# Nanobody design against an Acidobacteriota ester cyclase

A histidine in a loop marks this site on an ester cyclase from an unclassified Acidobacteriota bacterium. Nonpolar side chains from loops and a helix make up much of the nearby surface. All structures and binding effects described here are computed, and none are measured.

Target sequence, possibly a single domain: MTSAEIRAFCERFAKAWERSDVAALSACYAEDCEVVSPIFHTLRGRAEVETSFRDLFQAFSDYSIRVNDMIIDSDGGGRAALVWMAQSTHRGPIFGMPASGRRIESQVAFIMTLKDGRIASERRIYDFTGRLIQMGVLKAKTA

Starting nanobody: DVQLVESGGGLVQPGGSLRLSCAASESLLRIKYMAWYRQGPGEQRELVAVIVDDGTSNYADSVKGRFTISRDNAKNMVYLLMSNLRPEDTAVYYCNRLGGRPWGQGTQVTVSS

The predicted pose of the binder on its target:
Amino acid sequence: MTSAEIRAFCERFAKAWERSDVAALSACYAEDCEVVSPIFHTLRGRAEVETSFRDLFQAFSDYSIRVNDMIIDSDGGGRAALVWMAQSTHRGPIFGMPASGRRIESQVAFIMTLKDGRIASERRIYDFTGRLIQMGVLKAKTA
Amino acid sequence: DVQLVESGGGLVQPGGSLRLSCAASESLLRIKYMAWYRQGPGEQRELVAVIVDDGTSNYADSVKGRFTISRDNAKNMVYLLMSNLRPEDTAVYYCNRLGGRPWGQGTQVTVSS
Repeated sequence: MTSAEIRAFCERFAKAWERSDVAALSACYAEDCEVVSPIFHTLRGRAEVETSFRDLFQAFSDYSIRVNDMIIDSDGGGRAALVWMAQSTHRGPIFGMPASGRRIESQVAFIMTLKDGRIASERRIYDFTGRLIQMGVLKAKTA
Repeated sequence: DVQLVESGGGLVQPGGSLRLSCAASESLLRIKYMAWYRQGPGEQRELVAVIVDDGTSNYADSVKGRFTISRDNAKNMVYLLMSNLRPEDTAVYYCNRLGGRPWGQGTQVTVSS
């Protein structure tokens, strides 16, 4: 893929996240993809990724993002890094954690390798402990 | 995937105590968040307690002050000490890493008079 094609893919991907569009997001992934994230651990294949998006947006139905940075490497099949600020309200249960009603804000980085115009592998990086504290699952340590 | 085996459940009278154990198939030093969950008859699985690798812990309001989660990273064990048990604590108890799959068989805790 050219740098312009990778950029267009990343913009489409970010818009699908912004709209909580599970079908559009799922279609961005290769059938045999691998995704590693703090909350979902390792997801293998498009079907598991699709389920994870349904679970996520059921719990965080007002998910919104602001893209802060985009780094593109056109070598091989293409690689990209997306950095955004994510905001949401914890309105539904997820992983046995009941809805807290609390606002969650965190910076997220996505490191992606593309193959045939789809995500073959992705690593998501964010402060999961910070999210757990914001949701009230953990308490911040006192010094 | 981490394989997890729960044990220590049983039948106990109200006010009694039990200690649940969870054996992990690999080093807990690699797992930052461990948790105990429970599922009562016809209910959804709910988070009961969570423990971080540094020993920091938190509890569901329904069990706070009665249950204590602990972990022994050297032995690859997670524990749940349950005291002052009530009939509403009756459930199958599961351990897992927070957000983890798959689930083990669990261990049945039954509190009845």

Numbering runs sequentially along each chain and follows no antibody scheme. Replacements are always in the binder, and each trial builds on the best design so far.

## Trial 1: D54S

Binder D54, in CDR2, forms a salt bridge with target K141. Variant D54S is predicted to behave much like the starting design and is not kept.

The serine makes no lasting contact, while binder Y37 gains a hydrogen bond to the backbone of target F95. The salt bridge may be worth little, as is common for exposed charge pairs, or the new bond may offset its loss.

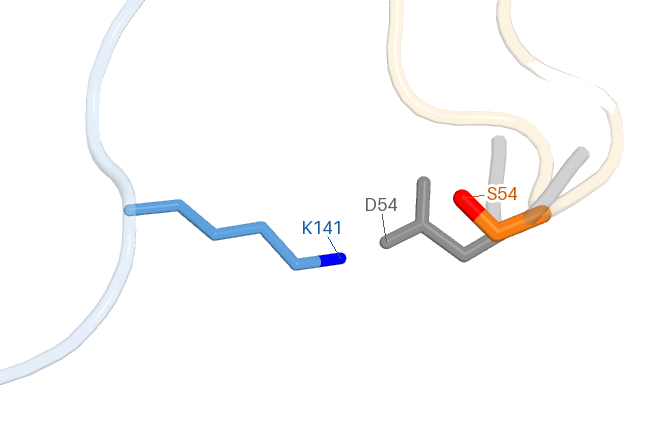
D54S beside target K141, with the old side chain in gray, the new one in orange and the target in blue. The close-ups each come from a single predicted structure, whose polar contacts are dashed; the text counts only contacts that most of the models share.

## Trial 2: T56L and N58G

In CDR2, T56 only grazes target K139 and K141. N58 hydrogen-bonds to the backbone of target G136 and V137 and lies against V137 and K139. With both replacements in place, the target is predicted to be engaged better than by the starting design, and both are carried forward.

L56 rests against target L138 and K141, G58 just brushes V137 and L138, and binder L98 now reaches target I39. Leucine plausibly suits the nonpolar L138 and the hydrocarbon stem of K141, though this trial cannot divide the credit.

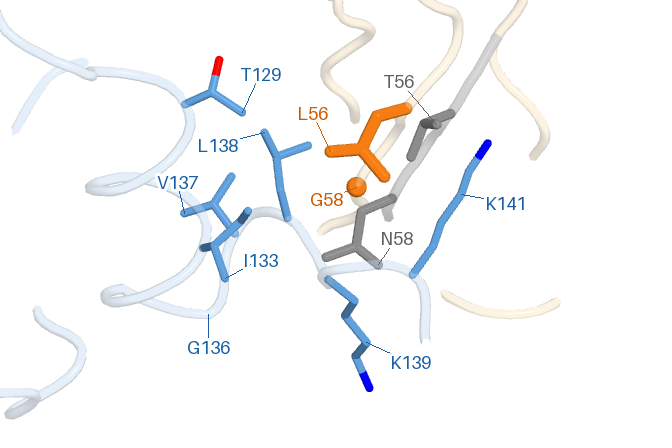
T56L and N58G with target residues including V137, L138, K139 and K141.

## Trial 3: L98G

L98, in CDR3, contacts target I39, F128 and L132, and its backbone hydrogen-bonds to H41. Compared with the best design so far, L98G produces much looser predicted binding and is discarded.

Glycine retains only a faint touch on I39, and the H41 bond disappears. Removing the side chain probably leaves a hydrophobic patch uncovered and loosens the loop.

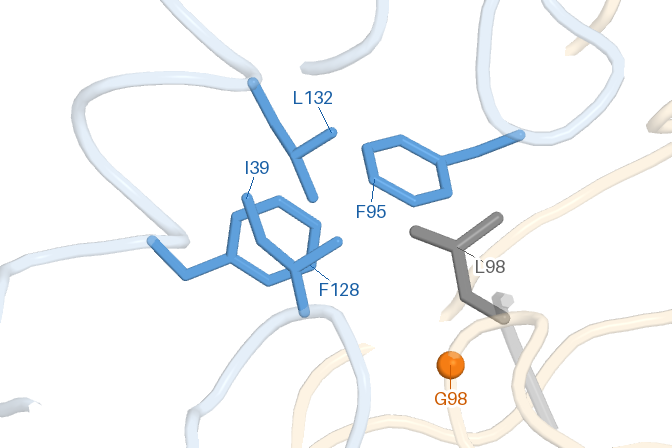
L98G among target I39, F95, F128 and L132.

## Trial 4: G99N

G99, also in CDR3, makes only glancing contact with target I39, H41 and F95. G99N appears beneficial to predicted binding and joins the best design so far.

Asparagine hydrogen-bonds to the backbone of I39 and lies against F95, while its own backbone bonds to H41. Its short amide seems well sized to reach the main chain of this target loop.

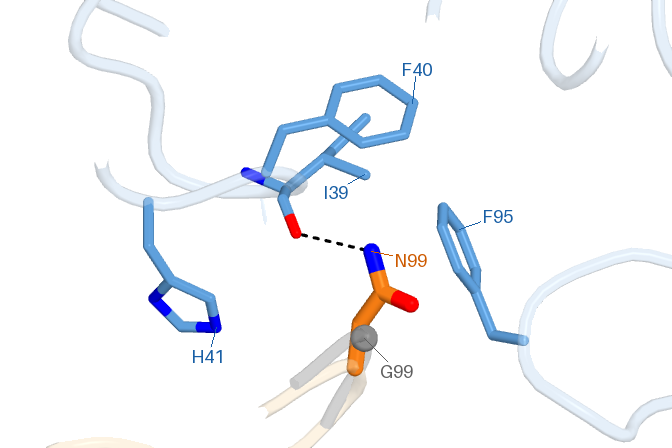
G99N beside target I39, F40, H41 and F95.

## Trial 5: I31F and R97P

I31, in CDR1, has no consistent contact with the target, and R97, in CDR3, leans on target H41. The binder with I31F and R97P is expected to bind more avidly than the best design so far, and both replacements are retained.

F31 also stays clear of the target. P97 keeps the H41 contact and adds a backbone hydrogen bond to it, while binder N99 loses its own bond to H41. Proline may hold CDR3 in a suitable shape, but an indirect contribution from F31 cannot be excluded.

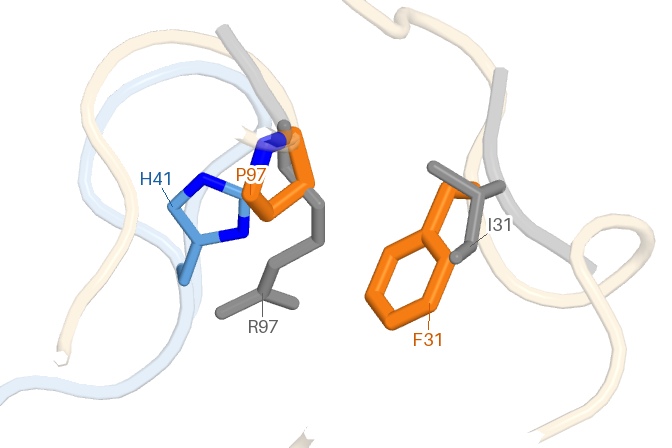
I31F and R97P, shown with target H41.

## Trial 6: R101A

R101, in CDR3, forms a salt bridge with E48 on a target helix. For variant R101A, predicted affinity decreases relative to the best design so far, so arginine stays.

Alanine has no stable partner. Binder G100 gains a backbone hydrogen bond to H41, but binder L47, P97 and L98 lose packing against target G96, H41 and I39, respectively. The salt bridge may therefore help position the wider interface.

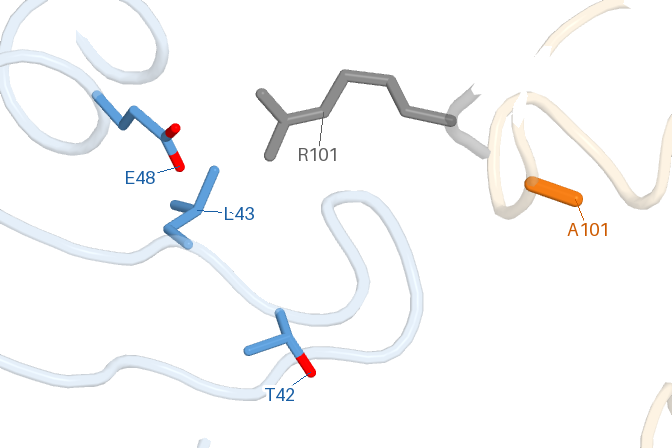
R101A near target T42, L43 and E48.

## Trial 7: P97Y

Binder P97 sits against target H41 and hydrogen-bonds to it through the backbone. Variant P97Y behaves as a compromised binder in the prediction and is set aside.

Tyrosine still touches H41, and binder L98 picks up target L132, but the backbone bond from position 97 is gone. Proline's restraint on the loop seems to matter more than a larger ring against the histidine.

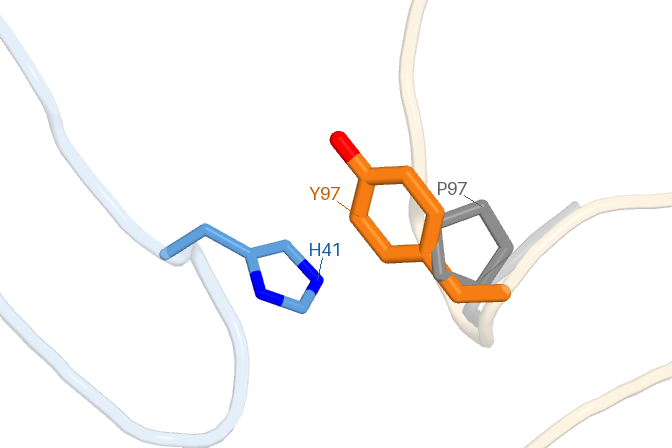
P97Y next to target H41.

## Trial 8: Y33F and L98F

Y33, in CDR1, lies across target F128, T129 and L132 and hydrogen-bonds to both the side chain and backbone of T129. Binder L98 contacts target I39 and F128, with its backbone bonded to H41. With Y33F and L98F in place, modelled engagement is worse than for the best design so far, and neither is kept.

F33 preserves the packing but has no hydroxyl to bond with T129. F98 additionally reaches target M97 and L132, while binder N99 loses its packing against I39. The missing hydrogen bonds, crowding by the new ring at 98, or both could be responsible.

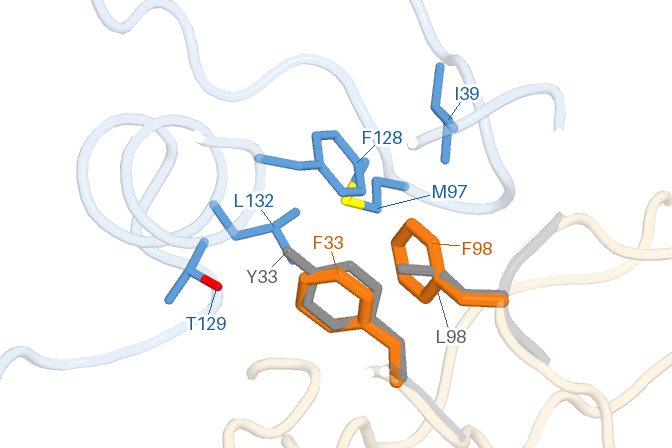
Y33F and L98F with target I39, M97, F128, T129 and L132.

## Trial 9: L98M

Here L98, which touches target I39, F128 and H41, is replaced alone. L98M produces far looser predicted binding than the best design so far, and leucine remains.

Methionine holds on to F128 only. Binder N99 shifts from I39 to H41, and P97 stops packing against H41. Hydrophobicity alone seems insufficient, and leucine's branched shape may be what seats the loop.

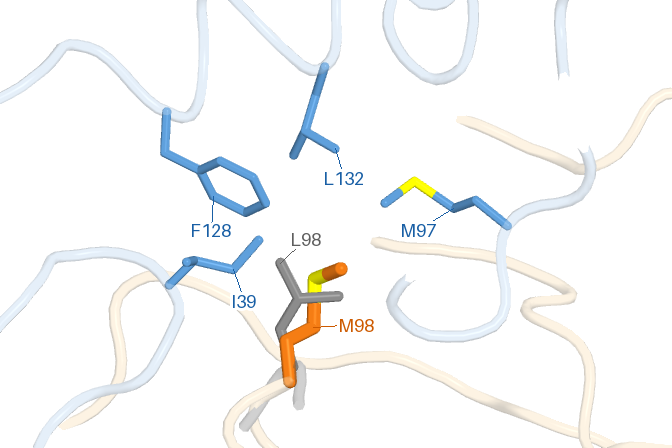
L98M among target I39, M97, F128 and L132.

## Trial 10: P97N and N99Q

Binder P97 engages target H41, while N99 bonds to the I39 backbone and contacts I39 and F95. Together, P97N and N99Q appear strongly detrimental to predicted binding and are dropped.

N97 only skims H41, Q99 only skims F40 and H41, and binder L98 loses its H41 bond. A more flexible backbone at 97 or an overlong amide at 99 could each unsettle CDR3.

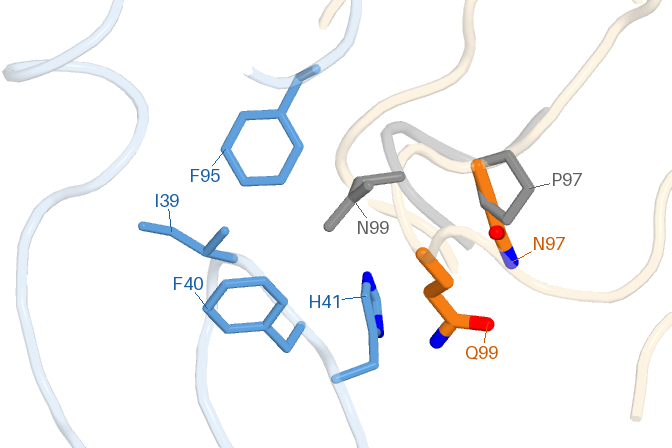
P97N and N99Q beside target I39, F40, H41 and F95.

## Trial 11: Y33F and V52L

Binder Y33 bonds to target T129 and covers F128 and L132, while V52, in CDR2, touches target L138. The binder with Y33F and V52L is expected to bind much less avidly than the best design so far, which stands.

F33 again keeps the packing without the hydrogen bonds. L52 touches T129 as well as L138, and binder P97 loses packing against H41. The absent hydroxyl is a recurring suspect, although the larger leucine may also displace the binder.

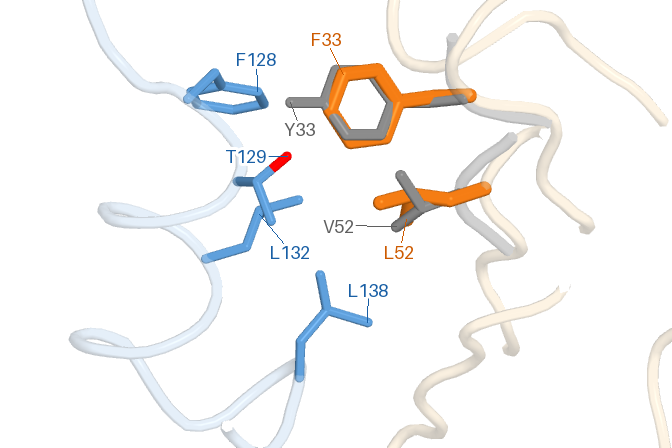
Y33F and V52L with target F128, T129, L132 and L138.

## Trial 12: L56S and N99A

Binder L56 rests against target L138 and K141, and N99 contacts target I39 and F95, bonding to the I39 backbone. With L56S and N99A, predicted affinity falls far below that of the best design so far, so neither is adopted.

Serine leaves L138 and scarcely reaches K141. Alanine keeps the packing but loses the hydrogen bond, and binder P97 and L98 lose packing against H41 and I39. Both smaller residues give up an interaction, and their separate costs are unknown.

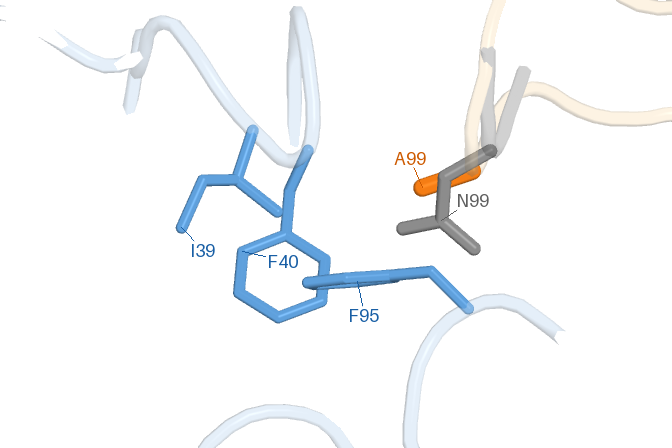
N99A near target I39, F40 and F95.

## Trial 13: Y33E and P97V

Binder Y33 spans target F128, T129 and L132, and P97 bonds to target H41. The variant with Y33E and P97V is predicted to be severely compromised relative to the best design so far and is discarded.

Glutamate keeps the T129 hydrogen bonds and the L132 contact but loses F128. Valine touches H41 without the backbone bond, and binder L98 gains L132. Placing a charge beside nonpolar residues is probably costly, as may be the loss of proline.

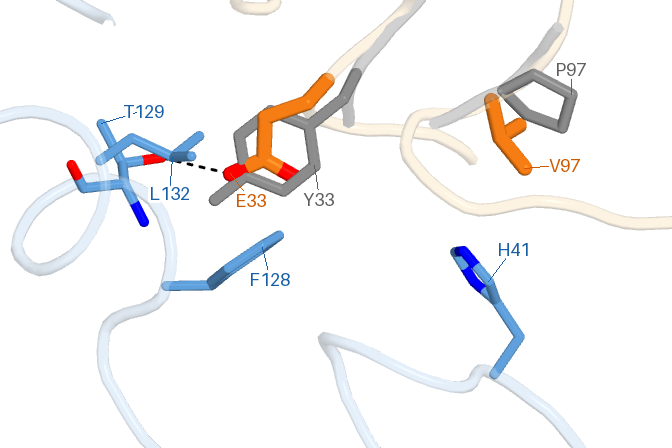
Y33E and P97V with target H41, F128, T129 and L132.

## Trial 14: V50W and G100K

V50, in CDR2, contacts target L138, and G100, in CDR3, lightly brushes target H41. With V50W and G100K in place, predicted engagement is far worse than for the best design so far, and both are rejected.

The binder cannot be placed reliably on the target, so no contacts explain the result. Either position may simply lack room for a large side chain.

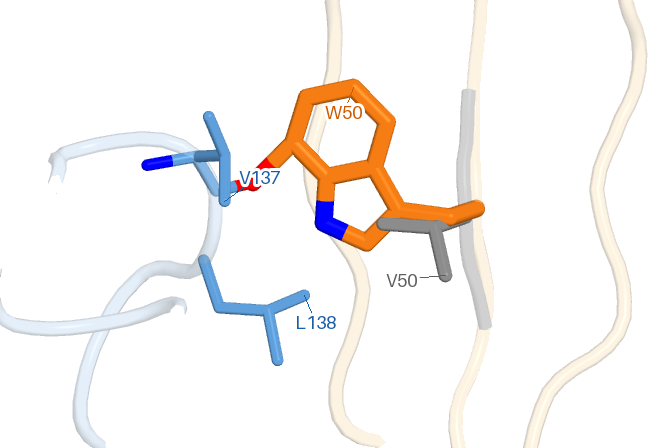
V50W with target V137 and L138.

## Trial 15: G58N

Binder G58 makes marginal contact with target V137 and L138, and G58N restores the starting residue. Compared with the best design so far, it produces much looser predicted binding, so glycine stays.

Asparagine recovers its hydrogen bonds to the G136 and V137 backbone and contacts V137, L138 and K139. However, binder L98 and N99 both lose packing against target I39. A side chain at 58 may tilt the binder away from its CDR3 contacts, which suggests that N58G contributes to the gain in trial 2.

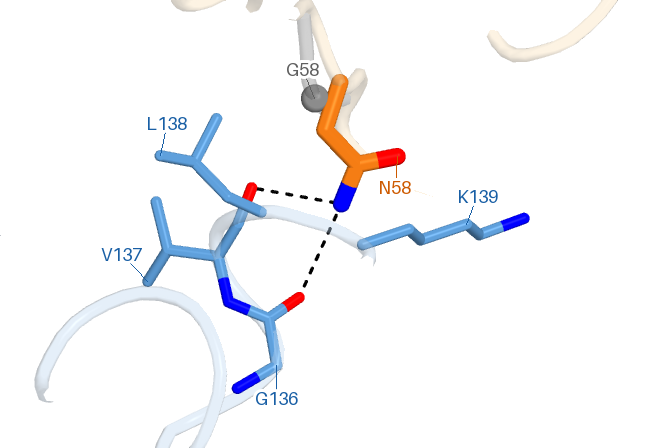
G58N beside target G136, V137, L138 and K139.

## The overall best design

The design from trial 5 is the best overall, carrying I31F, T56L, N58G, R97P and G99N. It is predicted to bind far better than the starting nanobody, with a confidently modelled interface.

Final sequence: DVQLVESGGGLVQPGGSLRLSCAASESLLRFKYMAWYRQGPGEQRELVAVIVDDGLSGYADSVKGRFTISRDNAKNMVYLLMSNLRPEDTAVYYCNPLNGRPWGQGTQVTVSS

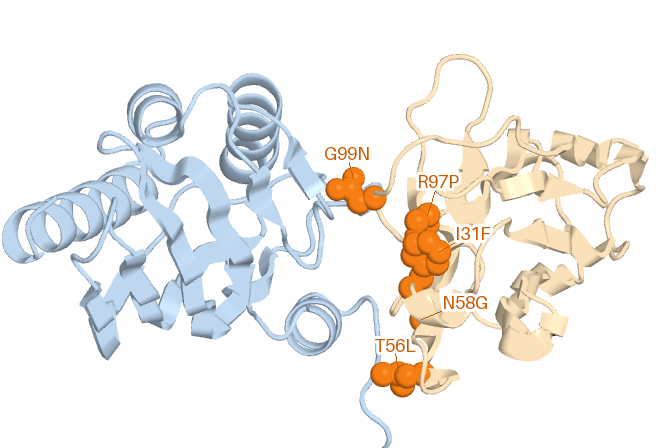
The whole final complex, with the target in pale blue, the binder in pale orange and the side chains that differ from the start as orange spheres.

## What this target wants from a binder

The predictions favor a CDR3 fitted closely to the target's I39–H41 loop. That means proline at binder position 97 against H41, leucine at 98 against I39 and F128, and asparagine at 99 bonding to the I39 backbone. Arginine at 101 supplies a salt bridge to target E48, whereas the bridge from binder D54 seems dispensable.

Tyrosine appears to suit binder position 33, offering a ring for target F128 and L132 and a hydroxyl for T129, although it is only replaced alongside other residues. Around target L138, the favored design has aliphatic binder residues V50, V52 and L56, with glycine at 58. Framework L47 meets target G96 and M97 and is untested.

The predictions argue against shrinking L98 or swapping it for methionine, putting tyrosine at 97, removing the R101 side chain or restoring asparagine at 58. Paired replacements also suggest caution with added bulk at 50, 52 and 100. Extra local contacts are not favored when they come at the expense of the CDR3 fit.